Biochemist: The target is a DUF4296 domain-containing protein from Sphingobacteriaceae: MKHIFILLLSIFMLTACRRHAAPEGILEEKQMVEVLTDLSVVDGYMATLLYSDTLRIQGKNYYATVYKNHNTSKAVFDKSMKYYSLQPVLLDSMYSKVSKRLEAKEKRLNKIYELEQRKKTLVK

The starting nanobody, numbered sequentially, is: QLQLVESGGGLVQAGGSMRLSCAASGTIIPFVMGWHRQAPGKQRELVAKIFLSNTVYDDSVKGRFTISRDNTKNTVYLQMNSLKVEDTAVYYCAAESVFFPGKDYWGQGTQVTVSS

Modelled complex:
């Protein structure tokens, strides 16, 4: 009885862990959230800049840097996005996590800007 | 899936001020939020965009209009000062996200009429 209960608990834990394992060639959920967060930052900055050919070329480098920093590629990301887009409950959860990460980045950036303005005022 | 509802439009005298609001059905943080306008017989044109703390404005409204947001209320604002007759248009709220490339979300619009 005790050994059967322990075995059933072990099987349940293994199946629970595998529920979140991504298929081969698909980014895991945590990594996908991190990549989406950084891509959202790059995409948002590009969307708020005046268009030019120089900025377009720099934008390609920024996107490529995101993929490199996460040990992935545009091709793997595009495939992963297609996979997660078919799972609306999971995608909504990932969206919420991305939003929290972006809010934290905004707060950190605002603190940095404030400190830099104080430094400029003190130097003057 | 993100729903946007504009409010705050109406009739205002030239030189006056007006504030538009755009209430979203969910968090706006991961979106590039924007205001666009369409005057009668003209194409829709960008007025302003905001992402996090970054903003950009069309040259025709710089110094007169201010875009802002309140993340706790999922709301974007457009403060319009020194209004001109040529600012008369339907104003639309828009949202763009990396999650849904090529899919923009739009409100139904709010009329702004500036009389001389």
């Amino acid at each position: 009885m005790k050994h059967i209960f322990i075995l059933l608990l072990s099987i349940f834990m293994l199946t629970a862990c595998r529920r979140h394992a991504a298929p081969e060639g698909i980014l895991e959920e945590k990594q996908m959230v991190e990549v989406l967060t950084d891509l959202s930052v790059v995409d948002g900055y590009m969307a708020t800049l005046l268009y030019s050919d120089t900025l377009r070329i720099q934008g390609k480098n920024y996107y490529a840097t995101v993929y490199k920093n996460h040990n992935t590629s545009k091709a793997v990301f595009d495939k992963s996005m297609k996979y997660y887009s078919l799972q609306p409950v999971l995608l909504d959860s990932m969206y919420s996590k991305v939003s929290k990460r972006l809010e934290a980045k905004e707060k950190r950036l605002n603190k940095i800007y404030e400190l830099e303005q104080r430094k400029k005022t003190l130097v003057k | 899936q993100l729903q946007l509802v504009e409010s705050g439009g109406g009739l205002v005298q030239a030189g006056g001020s007006m504030r538009l609001s755009c209430a979203a059905s969910g968090t706006i943080i991961p979106f590039v939020m924007g205001w666009h306008r369409q005057a009668p017989g003209k194409q829709r044109e960008l007025v302003a965009k905001i992402f996090l703390s970054n903003t950009v404005y069309d040259d025709s409204v710089k110094g007169r209009f201010t875009i802002s947001r309140d993340n706790t209320k999922n709301t974007v604002y457009l403060q319009m000062n020194s209004l001109k007759v040529e600012d008369t248009a339907v104003y639309y709220c828009a949202a763009e996200s990396v999650f849904f490339p090529g899919k923009d979300y739009w409100g139904q619009g709010t009329q702004v009429t500036v009389s001389s």

Structural biologist: Every structure and outcome here is a computed view of the interface, not a laboratory measurement.

Biochemist: What does F51→L in the binder's CDR2 do to the interaction?

Structural biologist: It is predicted to loosen it greatly. F51 rests against target S40, V41 and G44, whereas the leucine variant has no reliable placement. That helix surface may need a broad, flat ring.

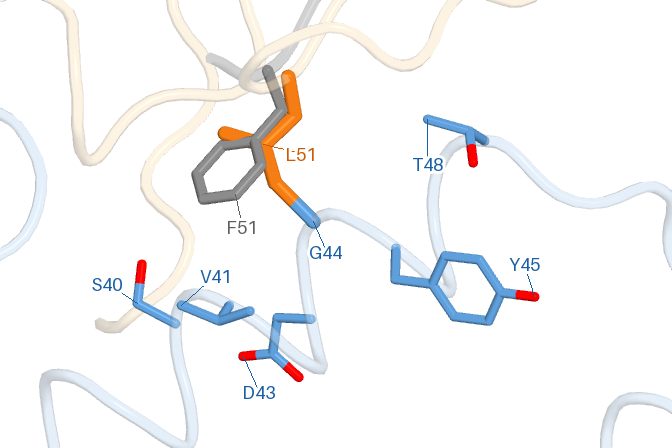
F51→L near target S40, V41 and G44, with the old side chain gray, the new one orange and target residues blue. These views use one predicted model apiece and draw its polar contacts as dashes; the text follows the consensus of the predictions, so the two can differ.

Biochemist: Is F31→V in CDR1 positive, negative or null for affinity?

Structural biologist: Strongly negative, by prediction. F31 touches target Y95, and with valine the binding mode becomes uncertain. A small branched side chain probably cannot replace the aromatic packing.

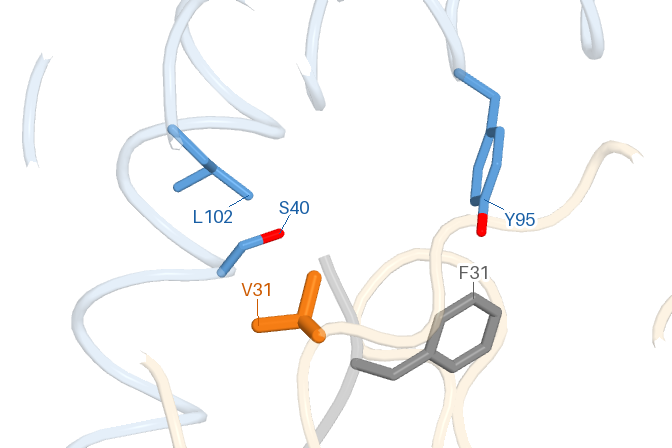
F31→V overlaid on the earlier pose, near target S40, Y95 and L102.

Biochemist: With N54→R alone, would binding stay the same?

Structural biologist: No, it is expected to increase. N54 touches only target T48, while arginine hydrogen-bonds to T48 and reaches Y45, plausibly thanks to its length. This becomes the template, the best design so far, on which new mutations are made.

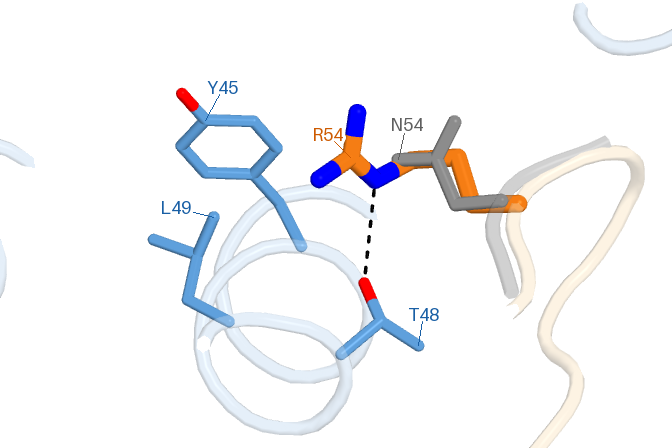
N54→R beside target Y45 and T48.

Biochemist: What does P30→S + S53→N do?

Structural biologist: It tightens the modelled interaction greatly. P30 lies against target Y95 and S99, while serine only grazes S99 and L102. Binder position 53 trades hydrogen bonds to target E106 and N110 for packing against L109. Binder F99 gains target L102, and binder R54 loses target T48. Neither mutation can be credited alone, and both join the template.

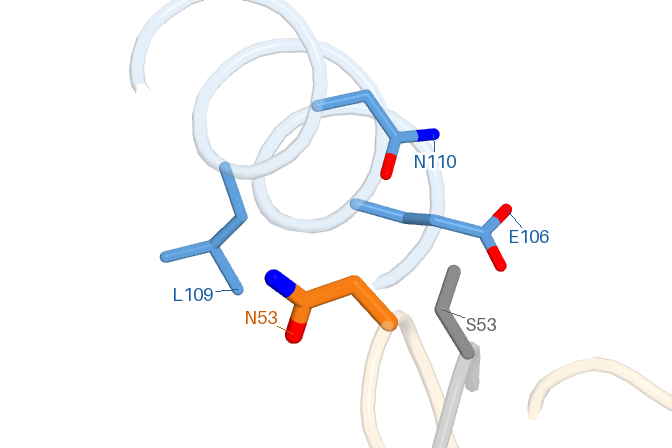
S53→N beside target E106, L109 and N110.

Biochemist: How does F51→Y rate for affinity?

Structural biologist: Strongly negative in the prediction. F51 covers target V41 and G44, and tyrosine leaves no convincing complex. Taken with leucine, this suggests the site wants a ring without a polar hydroxyl.

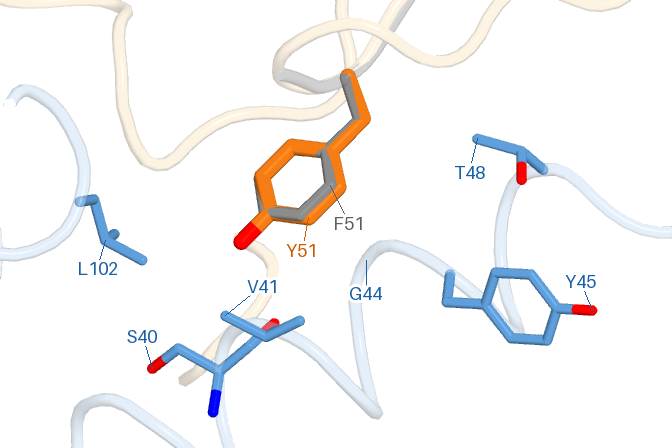
F51→Y overlaid on the earlier pose, near target V41 and G44.

Biochemist: Would N53→H leave binding unchanged?

Structural biologist: No, predicted binding falls sharply. N53 sits against target L109, and the histidine variant cannot be placed with confidence. The ring may be too bulky there.

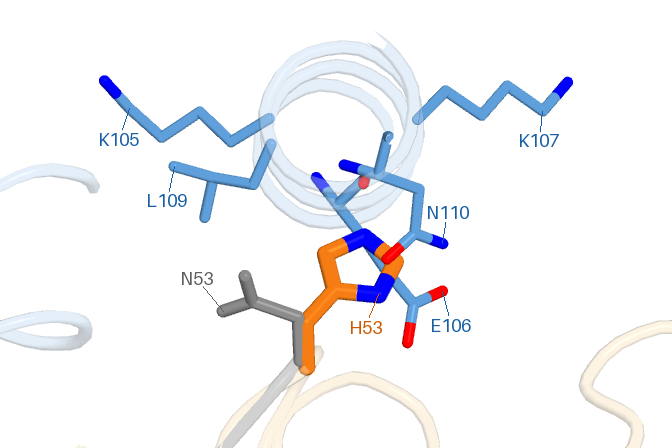
N53→H overlaid on the earlier pose, near target E106, L109 and N110.

Biochemist: What happens with K49→Y + N53→K?

Structural biologist: The computed interaction loosens greatly. In the template, K49 hydrogen-bonds to the backbone of target A47, and N53 meets target L109. The variant has no dependable pose, and either mutation could be responsible.

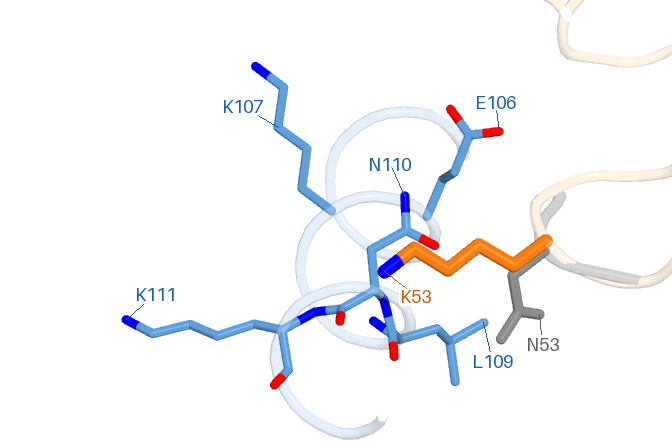
N53→K overlaid on the earlier pose, near target E106, L109 and N110.

Biochemist: How would you rate L52→I + V98→L?

Structural biologist: Strongly negative for predicted affinity. The binder sits differently: its residue 52 moves from target L102 and L109 to S99, E103 and E106, and its residue 98 leaves target S40 to brush E106. Both stay hydrophobic, so shape seems to matter.

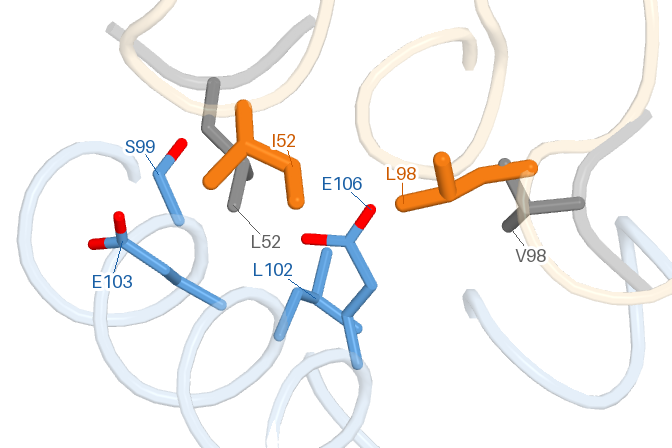
L52→I + V98→L near target S99, E103 and E106, with the old binder overlaid on the new pose.

Biochemist: Would binding be the same after L52→S + F99→I?

Structural biologist: No, a large drop is expected. Binder L52 contacts target L102 and L109, and binder F99 nestles among target S40, Y95, V98 and L102. No clear pose emerges with both shrunk, perhaps because too much hydrophobic surface is gone.

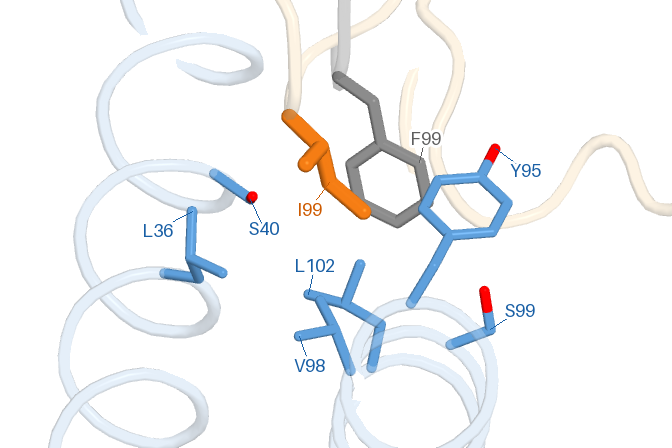
F99→I near target S40, Y95, V98 and L102.

Biochemist: What does V56→F + F100→D do to the interaction?

Structural biologist: It is predicted to loosen it greatly. Binder V56 touches target T48 and binder F100 touches target Y95, but the variant's placement is unresolved. Crowding at the first site or charge at the second could explain it.

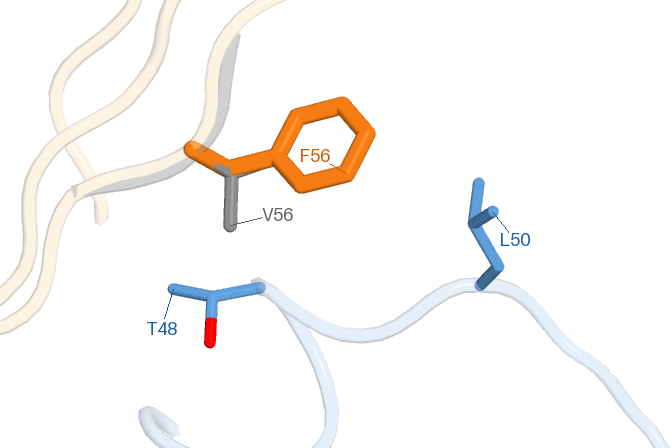
V56→F overlaid on the earlier pose, near target T48 and L50.

Biochemist: Is V98→Q in CDR3 positive, negative or null?

Structural biologist: Strongly negative, as computed. Valine meets target S40, whereas glutamine lies against D43 and hydrogen-bonds to the G44 backbone. Binder F99 also loses target L102. The new bond apparently does not repay the lost packing.

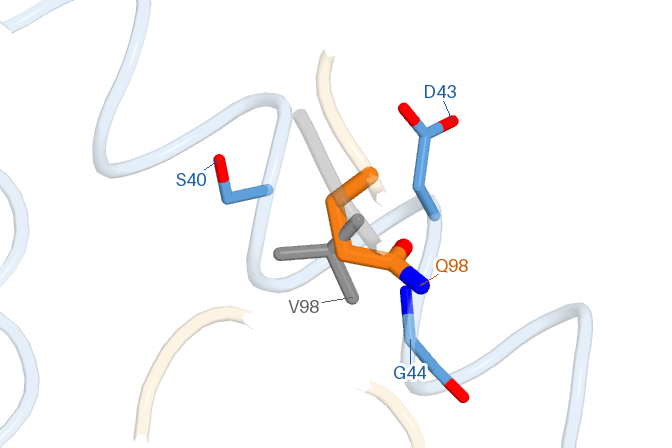
V98→Q beside target S40, D43 and G44.

Biochemist: If I29→W were the only difference, would binding change?

Structural biologist: Yes, modelled binding drops steeply. I29 fits among target S99, L102, E103 and E106, and tryptophan yields no trustworthy arrangement. It is probably too large for that space.

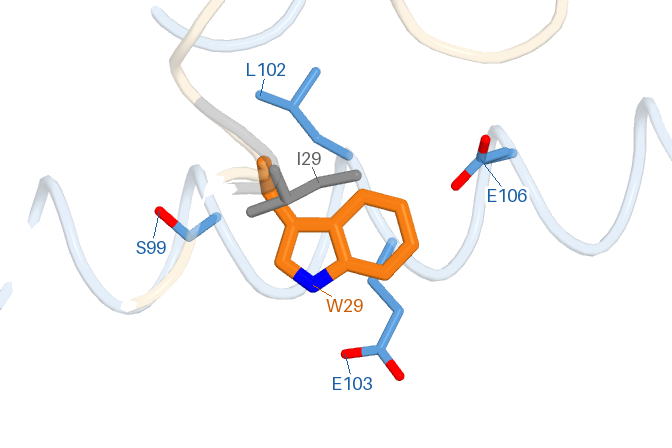
I29→W near target S99, L102, E103 and E106.

Biochemist: What is the effect of R54→S?

Structural biologist: A much looser predicted interaction. R54 leans on target Y45, and with serine the binder finds no assured position. Serine presumably lacks the reach.

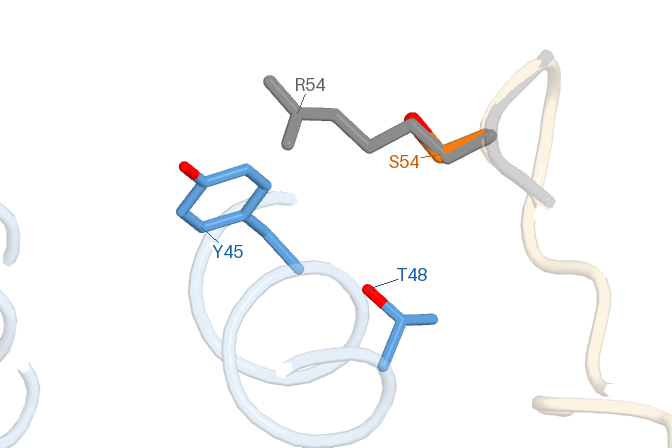
R54→S overlaid on the earlier pose, near target Y45 and T48.

Biochemist: How does L52→F rate?

Structural biologist: Negative for expected affinity. Phenylalanine keeps target L102 and L109 and adds V41, Y45, K105 and E106. Binder F51 gains target Y45, but binder N53 loses target L109. The ring may displace its neighbor, so wider contact need not mean better fit.

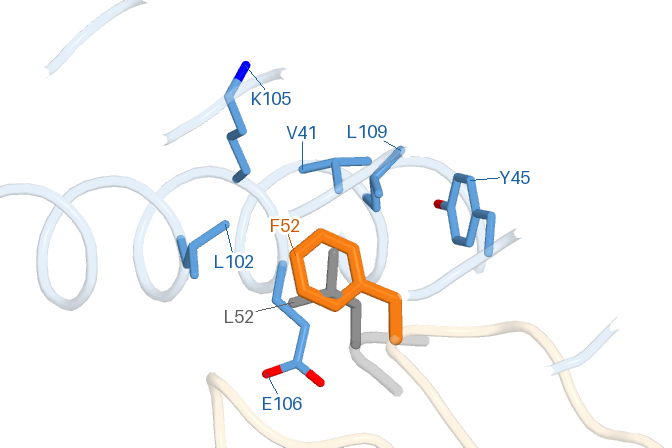
L52→F among target V41, Y45, L102 and L109.

Biochemist: Would N53→S + F100→D leave binding as it is?

Structural biologist: No, it is predicted to decrease. Serine swaps target L109 for a hydrogen bond to N110, and aspartate gives up target Y95 without finding a steady partner. Binder R54 regains its bond to target T48, while binder F99 loses target L102. Lost packing may outweigh the bonds, though this round cannot separate the mutations.

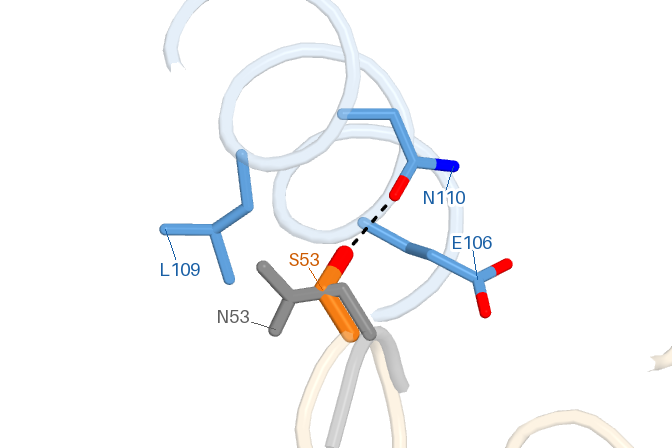
N53→S beside target E106, L109 and N110.

Biochemist: What does L52→I + R54→E do?

Structural biologist: It greatly loosens the modelled interaction. The binder shifts, isoleucine only skims target L102, and glutamate has no lasting contact in place of arginine's with target Y45. Binder residues 52 and 53 both lose target L109. Altered branching, reversed charge or both may be the cause.

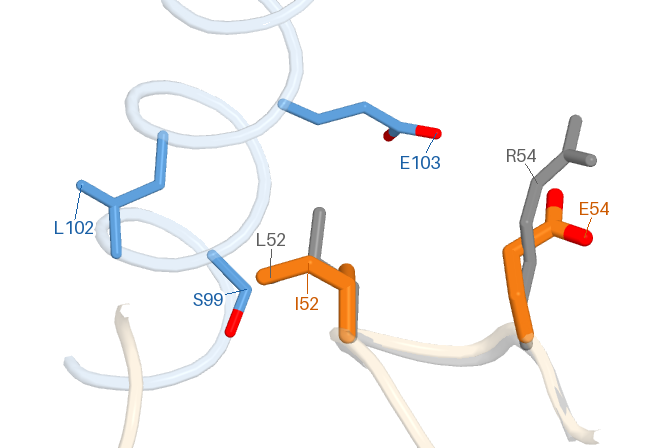
L52→I + R54→E near target S99, L102 and E103, with the old binder overlaid on the new pose.

Biochemist: Is V32→I positive, negative or null?

Structural biologist: Strongly negative, by prediction. V32 touches target G44; isoleucine keeps that and adds A47, while binder R54 gains a hydrogen bond to target T48. These contacts do not explain the drop.

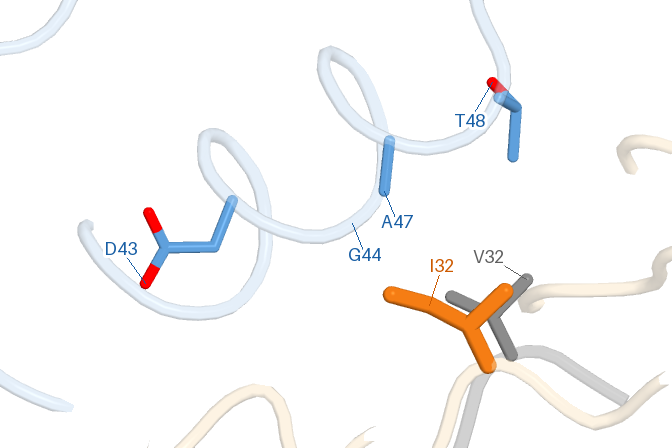
V32→I beside target G44, A47 and T48.

Biochemist: Which design comes out best overall?

Structural biologist: The template carrying P30→S + S53→N + N54→R, which has a confidently modelled interface and is predicted to bind far better than the start: QLQLVESGGGLVQAGGSMRLSCAASGTIISFVMGWHRQAPGKQRELVAKIFLNRTVYDDSVKGRFTISRDNTKNTVYLQMNSLKVEDTAVYYCAAESVFFPGKDYWGQGTQVTVSS

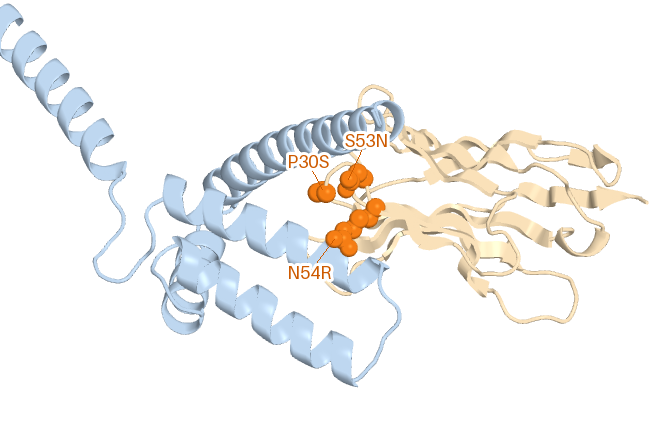
The whole complex, with the target pale blue, the binder pale orange and the side chains changed from the start as orange spheres.

Biochemist: So what does this target want from a binder?

Structural biologist: The predictions favor closely fitted hydrophobic side chains against its helices. On the binder, that means phenylalanine at 51 over target V41 and G44, isoleucine at 29 and leucine at 52 around target L102, and small valines at 32 and 98. Binder F99 and F100 cover target Y95, though each is changed only alongside another mutation. Binder F31 is also preferred to valine, despite not being among the best design's contacts.

Among polar positions, they favor a long arginine at 54 reaching target Y45, and serine at 30 together with asparagine at 53. The best design also has binder K49 bonded to the backbone of target A47, while framework R69 and N71 hold target E106 through a salt bridge and a hydrogen bond.

They disfavor extra bulk at binder positions 29, 32, 52, 53 and 98, leucine or tyrosine at 51, serine at 54, and trading snug packing for a new hydrogen bond.